User: Which surface of the target does this antibody Fv cover?

Target: NNIVELLVSSGIVNSKRQAREDVQNGAIYVNGDRIQDLDYVLSDADKLENELTVIRRGKKKYFVLTY

Starting Fv: VH: QVQLVQSGAEVKKPGASVKVSCKASGYGFTSRIFNWMRQAPGQGLEWMGWIRESNGKTTYADKFQGRVTFTLDTSISTAYMELSRLRSDDTAVYYCARKLMYLEKLEGISIWGQGTLVTVSS VL: DVVMTQSPLSLPVTLGQPASISCRSSQSLLYADGITELHWYLQKPGQSPQLLIYELSNRASGVPDRFSGSGSGTDFTLKISRVEAEDVGVYYCMQTRHKPYTFGQGTKLEIK

Folding the sequences together gives this model.
Amino acid sequence: NNIVELLVSSGIVNSKRQAREDVQNGAIYVNGDRIQDLDYVLSDADKLENELTVIRRGKKKYFVLTY
Amino acid sequence: QVQLVQSGAEVKKPGASVKVSCKASGYGFTSRIFNWMRQAPGQGLEWMGWIRESNGKTTYADKFQGRVTFTLDTSISTAYMELSRLRSDDTAVYYCARKLMYLEKLEGISIWGQGTLVTVSS
Amino acid sequence: DVVMTQSPLSLPVTLGQPASISCRSSQSLLYADGITELHWYLQKPGQSPQLLIYELSNRASGVPDRFSGSGSGTDFTLKISRVEAEDVGVYYCMQTRHKPYTFGQGTKLEIK
């Protein structure tokens, strides 16, 4: 799953159109790092302590993906 | 308590290369991008680029493009910066750094290695 | 490259008095998500830089509340409400909005 699909499937963003727009506009951060590549795929290195990934959407919305 | 520990000081001749290591250790949440900066004696800070641990993607400041290479050894949580065709004006302290984060906030680049002095002289 | 211009470059200050450092960028540091990518660092003598303020106005963990940051898309200010001896060092602003990331030239704060 790329970042766009992940954002929708996780409920962070409500549609693929909005998810693509958010990524392209630089509103999406994975573990503190802005991701603007629509084809970005999370890897094991994105799993902090093998337990979680922190997603920020915009200025104040934080989401935790757990594994 | 995440720490970045860098390799020791080096003395090089012009035309040589240097490779500085930066090992991440300890518990805590940080970004997975290693930033590299340098600071010539008595001068300000200069960003050289970064490498993303998750996919090895690099960004180099144009000034260093073609002379600098960032690499990773993820098995030992270590990033490397290699600078080639060294000149006397490459004499500087080289730093690696990463962002510190908490579950509900992301801070800026606040975890810095101790620095590695590279001296280029004939 | 985005040029970051600090003033003053030298700032002698009396203990207990306020201090203010200006930083201006040649381009807006505001991102589409509303984040201003301007940060402040203090480098104490002989040490690595330490983060004071990130994203315009947020204090980093452990930074005393006498430090505050403010500004607009191109004009930024770091304020210290009451300077203490431990505040001596060189202050840098840094932008991470545009690549390459760039720093100001530094402001040396000294106790007079």
């Amino acid at each position: 799953n790329n970042i766009v699909e992940l954002l929708v499937s996780s409920g962070i963003v409500n549609s693929k159109r909005q998810a693509r727009e958010d990524v392209q506009n630089g509103a999406i951060y994975v573990n503190g790092d802005r991701i603007q590549d629509l084809d970005y795929v999370l890897s094991d290195a994105d799993k902090l302590e093998n337990e979680l990934t922190v997603i920020r959407r915009g200025k104040k919305k934080y989401f935790v993906l757990t594994y | 308590q995440v720490q970045l520990v860098q390799s020791g000081a080096e003395v090089k001749k012009p035309g040589a290369s240097v490779k500085v290591s930066c090992k991440a250790s300890g518990y805590g949440f940080t970004s997975r991008i290693f930033n590299w900066m340098r600071q010539a004696p008595g001068q300000g800070l200069e960003w050289m680029g970064w490498i993303r641990e998750s996919n090895g993607k690099t960004t180099y400041a144009d000034k260093f493009q073609g002379r600098v290479t960032f690499t990773l050894d993820t098995s030992i949580s270590t990033a490397y910066m290699e600078l080639s065709r060294l000149r006397s004006d490459d004499t500087a302290v080289y730093y690696c750094a990463r962002k510190l984060m908490y579950l509900e906030k992301l801070e800026g680049i606040s975890i810095w290695g101790q620095g590695t002095l590279v001296t280029v002289s004939s | 490259d985005v040029v970051m211009t600090q003033s003053p470059l030298s700032l002698p200050v009396t203990l207990g008095q306020p201090a203010s450092i200006s930083c201006r960028s040649s381009q807006s540091l505001l991102y589409a998500d509303g984040i201003t990518e301007l940060h402040w660092y203090l480098q104490k003598p002989g040490q690595s830089p330490q983060l004071l303020i990130y994203e315009l106005s947020n204090r980093a963990s452990g930074v005393p509340d006498r430090f505050s940051g403010s500004g607009s898309g191109t004009d930024f200010t770091l304020k210290i409400s009451r300077v203490e001896a431990e505040d001596v060092g060189v202050y840098y602003c840094m932008q991470t909005r545009h690549k390459p990331y760039t720093f100001g030239q530094g402001t040396k704060l000294e106790i007079k």

Model: It covers strands and adjoining loops of the S4 RNA-binding domain of Streptococcus pneumoniae tyrosine--tRNA ligase, a surface mixing hydrophobic and charged side chains. All structures and binding effects here come from computer modelling, with none measured experimentally. Numbering runs sequentially along each chain, not by an antibody scheme.

User: What does light p.Ile35Leu do?

Model: Light Ile35, in CDR-L1, rests against target Lys59. The mutation is predicted to be tolerated. Leucine keeps that contact, suggesting that either branching pattern fits. Only improvements are carried forward, so the starting design remains the current lead.

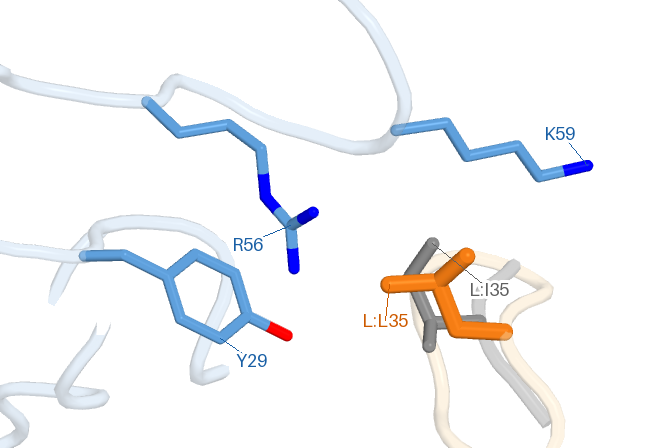
Light p.Ile35Leu is shown with the old side chain gray, the new one orange, and target Tyr29, Arg56 and Lys59 blue. In every panel, a dashed line is a polar contact in that particular model; the description keeps to bonds found in a majority of the models.

User: What about heavy p.Ser31His?

Model: Heavy Ser31, in CDR-H1, only grazes target Asn31 and Asp33. Histidine is predicted to diminish binding and is set aside. This mutant has no reliable modelled placement, so crowding by the ring is only a possible explanation.

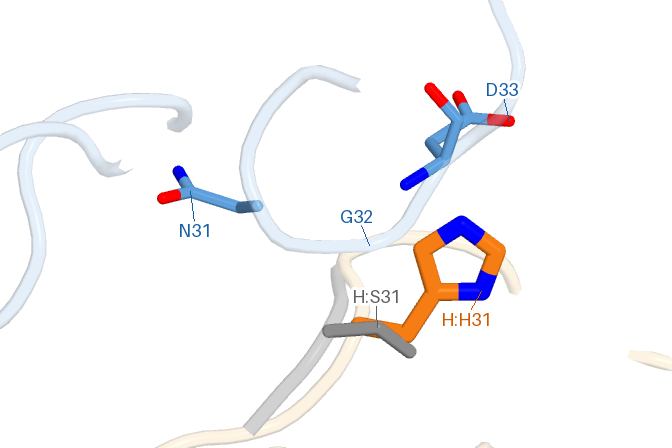
Heavy p.Ser31His appears beside target Asn31, Gly32 and Asp33.

User: And heavy p.Gly28Pro?

Model: Heavy Gly28, also in CDR-H1, has marginal contact with target Glu49. Predicted binding is essentially unchanged, and glycine stays. Proline lies against Glu49, while heavy Met101 loses contact with target Leu48, so gain and loss may cancel.

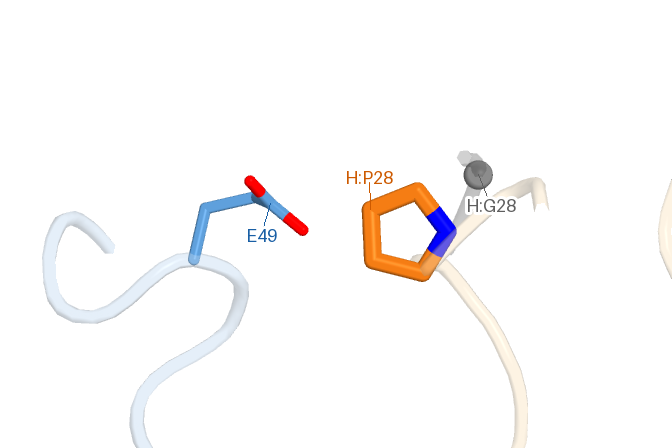
Heavy p.Gly28Pro is drawn with target Glu49.

User: How does heavy p.Ser31Lys fare?

Model: This replaces the serine that skims target Asn31 and Asp33. The mutation is predicted to be severely damaging and is dropped. Lysine may be too long for the space, but the modelled arrangement is too uncertain to establish a cause.

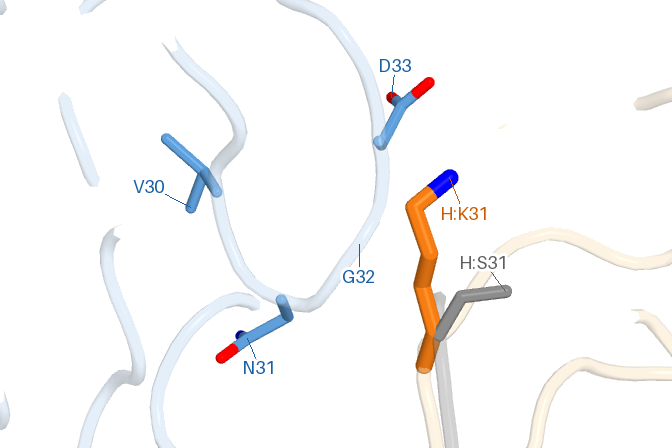
Heavy p.Ser31Lys appears with target Val30, Asn31, Gly32 and Asp33.

User: What happens with heavy p.Arg32Glu?

Model: Heavy Arg32, in CDR-H1, makes a backbone hydrogen bond to target Asp33. Reversing its charge is predicted to diminish binding, so arginine stays. No dependable structure emerges, although repulsion between glutamate and Asp33 is plausible.

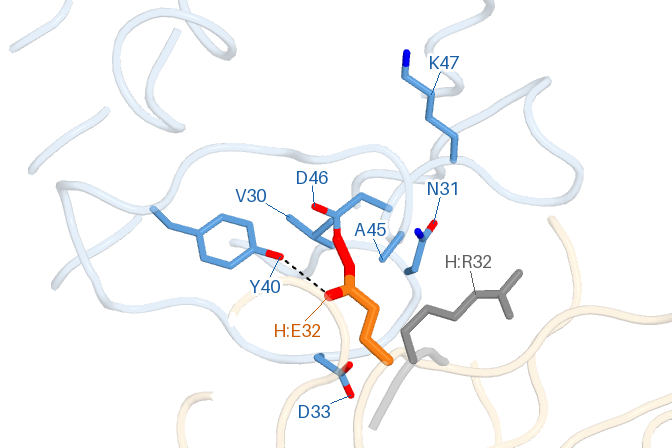
Heavy p.Arg32Glu is shown among target residues including Asp33, Ala45 and Asp46.

User: And heavy p.Ser54Phe?

Model: Heavy Ser54, in CDR-H2, hydrogen bonds to target Tyr40 and, through its backbone, to target Ser43. Phenylalanine is predicted to be damaging and is not kept. The mutant cannot be placed with confidence, but a bulky ring without a hydroxyl probably suits this polar spot poorly.

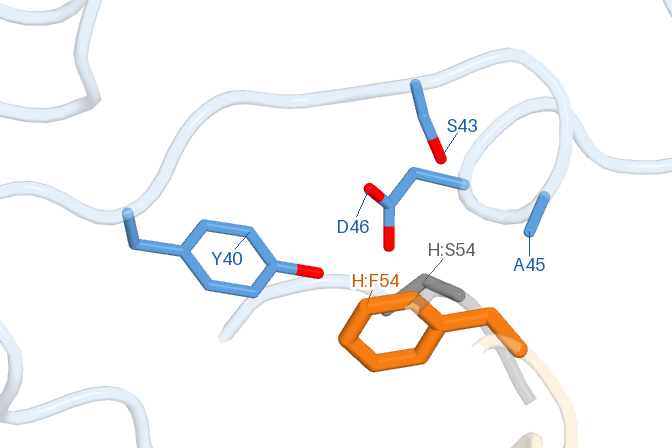
Heavy p.Ser54Phe appears with target Tyr40, Ser43, Ala45 and Asp46.

User: What does light p.Tyr31Phe change?

Model: Light Tyr31, in CDR-L1, lies against target Gly26 and Arg34 and hydrogen bonds to target Gln36. Removing its hydroxyl is predicted to be tolerated, leaving the current lead in place. Phenylalanine retains the packing without the hydrogen bond, which suggests that the ring matters more.

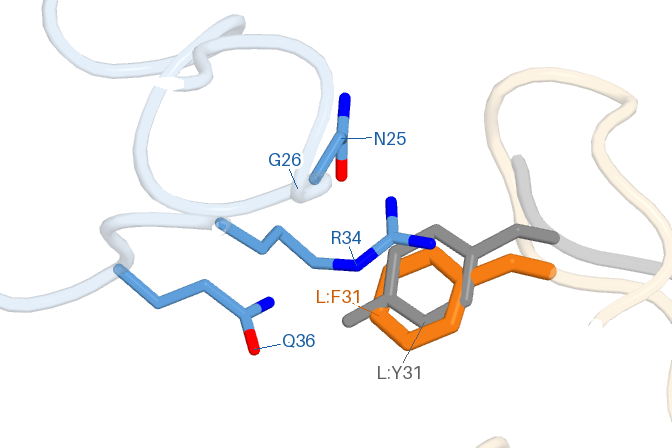
Light p.Tyr31Phe is drawn with target Gly26, Arg34 and Gln36.

User: How about heavy p.Arg32Ser?

Model: The arginine's link to target Asp33 runs through its backbone. Serine is predicted to be neutral and is not adopted. That bond survives, although heavy Leu106 loses contact with target Tyr29. The positive charge seems dispensable, so glutamate's penalty more likely comes from adding a negative one.

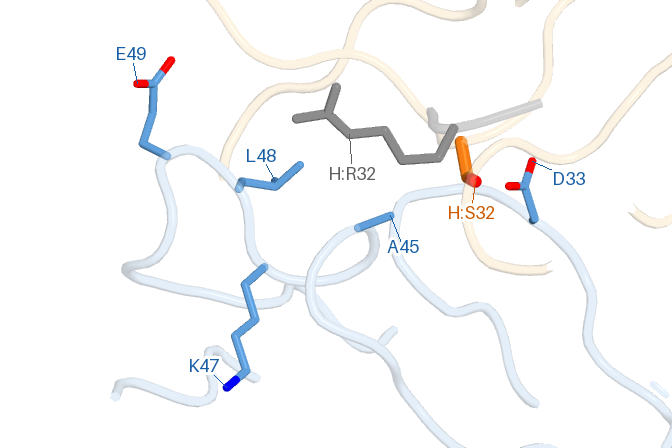
Heavy p.Arg32Ser appears near target Asp33, Ala45 and Leu48.

User: And heavy p.Phe29Tyr?

Model: Heavy Phe29, in CDR-H1, nestles against target Leu48, Glu49 and Leu52. Tyrosine is predicted to boost binding, and this mutant becomes the current lead. The ring keeps its packing and adds a hydrogen bond to target Glu51. Heavy Tyr27 also gains a hydrogen bond to Glu51, while heavy Met101 leaves Leu48. The hydroxyl probably helps by reaching an acidic partner at the edge of a hydrophobic patch.

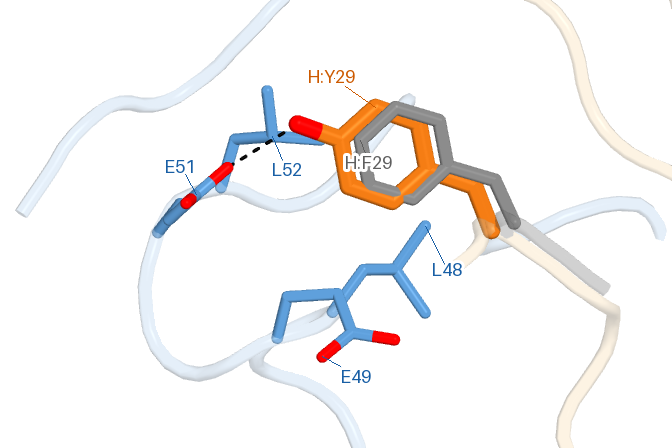
Heavy p.Phe29Tyr is shown with target Leu48, Glu49, Glu51 and Leu52.

User: What follows from light p.Gly34Val?

Model: The backbone of light Gly34, in CDR-L1, hydrogen bonds to target Lys59. Against the current lead, valine is predicted to be damaging, so glycine stays. Valine merely brushes Lys59, and light Asp33 loses its hydrogen bond to target Tyr29, which light Ile35 now touches. Glycine may permit a loop shape that a branched residue disturbs.

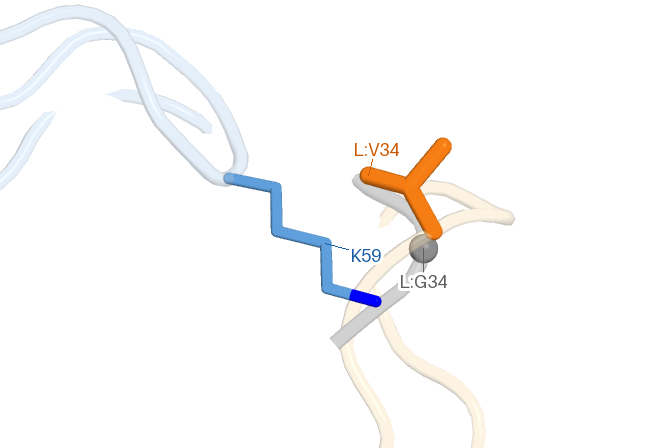
Light p.Gly34Val appears beside target Lys59.

User: What about light p.Tyr31Trp?

Model: This tyrosine covers target Gly26 and Arg34 and bonds to target Gln36. The mutation is predicted to be advantageous and joins heavy p.Phe29Tyr in the current lead. Tryptophan preserves the packing and trades the Gln36 hydrogen bond for one to the backbone of target Asn25. Elsewhere, heavy Arg32 gains contact with target Asp46. The broader ring and its NH donor probably fit this surface better than tyrosine or phenylalanine does.

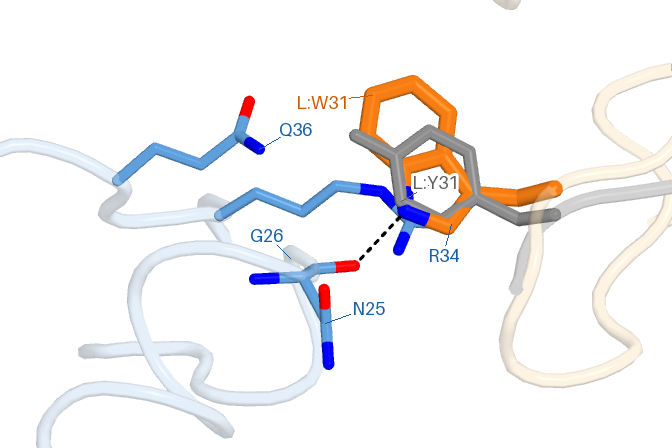
Light p.Tyr31Trp is drawn with target Asn25, Gly26, Arg34 and Gln36.

User: How does heavy p.Leu106Phe compare?

Model: Heavy Leu106, in CDR-H3, contacts target Tyr29, Gly32, Arg56 and Tyr62, with a backbone hydrogen bond to Tyr62. Phenylalanine is predicted to boost binding and is added to the current lead. It keeps Gly32 but exchanges the other partners for target Asn31, Leu48 and Val54. Heavy Lys105 now meets Tyr62, while heavy Met101 loses Asn31 and Gly32, and heavy Leu103 loses target Leu52. Seating a nonpolar ring against Leu48 and Val54 plausibly outweighs those losses.

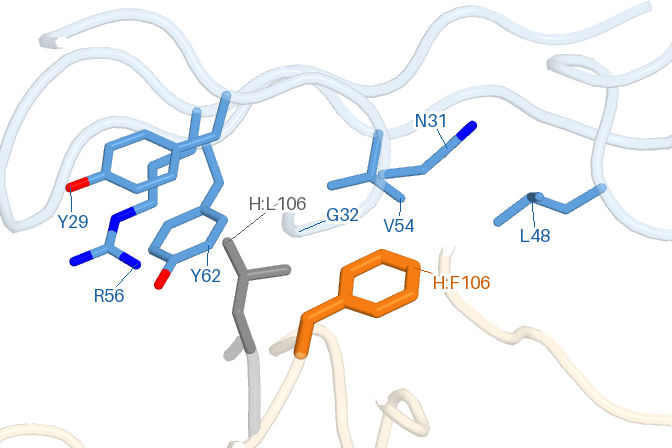
Heavy p.Leu106Phe appears among target residues including Asn31, Gly32, Leu48, Val54 and Tyr62.

User: And light p.Ala32Ser?

Model: Light Ala32, in CDR-L1, scarcely reaches target Asn25. Serine is predicted to be tolerated without benefit, so alanine stays. A hydrogen bond forms to the Asn25 backbone, but it may only replace bonds to water.

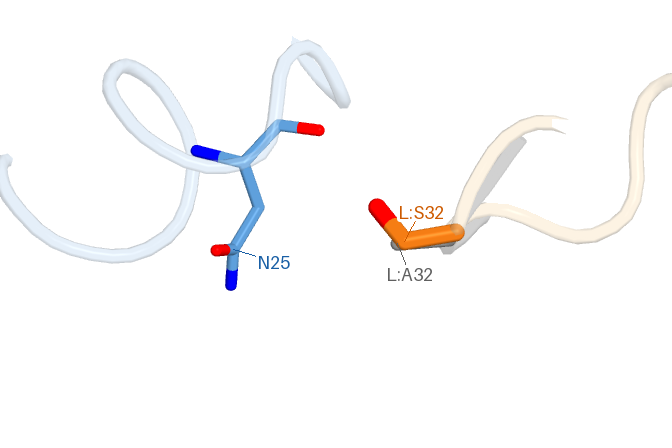
Light p.Ala32Ser is shown beside target Asn25.

User: What does heavy p.Phe106His do?

Model: Heavy Phe106 sits against target Asn31, Gly32, Leu48 and Val54. Histidine is predicted to diminish binding, so the current lead keeps phenylalanine. The new ring moves to target Arg56, and the residue hydrogen bonds to target Tyr62 through both backbone and side chain. Heavy Arg32 and Met101 recover earlier contacts, but heavy Lys105 leaves Tyr62 and light Glu55 loses its salt bridge to Arg56. A polar ring seems a poor substitute for hydrophobic packing here.

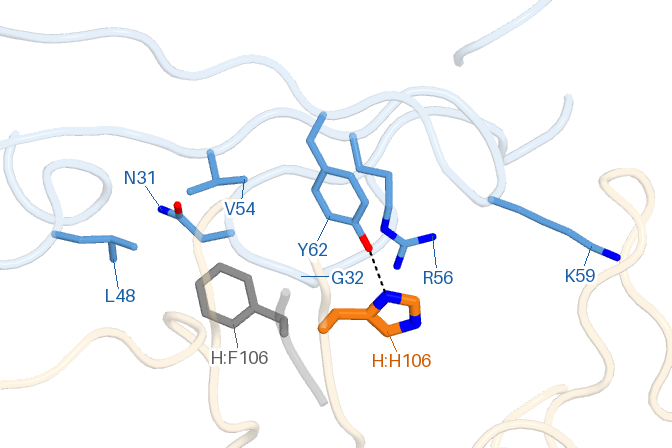
Heavy p.Phe106His is drawn with target Leu48, Val54, Arg56 and Tyr62.

User: How does heavy p.Ser31Lys behave in the current lead?

Model: Heavy Ser31 still makes only glancing contact with target Asn31 and Asp33. Lysine is again predicted to be severely damaging and is left out. It packs against Asp33 and forms a salt bridge with it, and heavy Met101 regains target Leu48. However, heavy Tyr27 loses target Glu49 and Glu51, including its hydrogen bond. Accommodating a larger residue may displace CDR-H1, which would also fit the histidine result at this position.

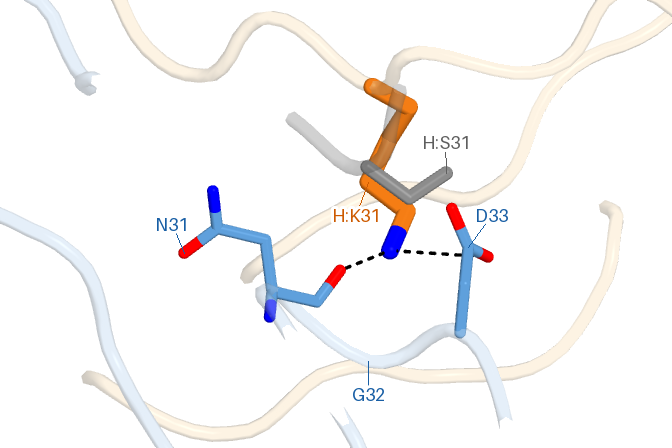
Heavy p.Ser31Lys appears beside target Asn31, Gly32 and Asp33.

User: Which design ranks highest overall?

Model: The mutant combining heavy p.Phe29Tyr/p.Leu106Phe with light p.Tyr31Trp does. Together these mutations are predicted to boost binding greatly over the start, and the interface is modelled with confidence.

Final Fv: VH: QVQLVQSGAEVKKPGASVKVSCKASGYGYTSRIFNWMRQAPGQGLEWMGWIRESNGKTTYADKFQGRVTFTLDTSISTAYMELSRLRSDDTAVYYCARKLMYLEKFEGISIWGQGTLVTVSS VL: DVVMTQSPLSLPVTLGQPASISCRSSQSLLWADGITELHWYLQKPGQSPQLLIYELSNRASGVPDRFSGSGSGTDFTLKISRVEAEDVGVYYCMQTRHKPYTFGQGTKLEIK

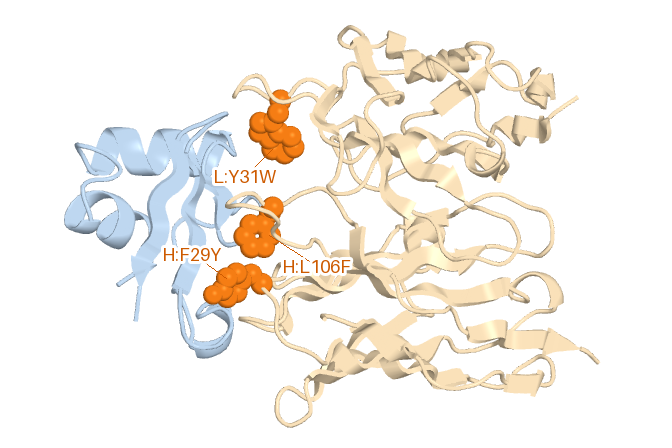
The whole final complex shows the target in pale blue, the binder in pale orange, and side chains differing from the start as orange spheres.

User: So what does this target want from a binder?

Model: The predictions favor aromatic residues matched to their surroundings. Heavy Tyr29 covers target Leu48 and Leu52 while bonding to Glu51, heavy Phe106 offers a nonpolar ring to target Leu48 and Val54, and light Trp31 spans target Gly26 and Arg34 while bonding to the Asn25 backbone.

Around them, light Asp33 and Glu37 pair with target Arg34, light Glu55 with target Arg56, and heavy Lys99 with target Asp33, although no mutation tests these salt bridges directly.

The predictions also favor staying small at heavy Ser31, heavy Ser54 and light Gly34, with some latitude at heavy position 28 and light positions 32 and 35. They disfavor glutamate at heavy position 32, histidine at heavy position 106, and new polar contacts that come at the cost of neighboring interactions.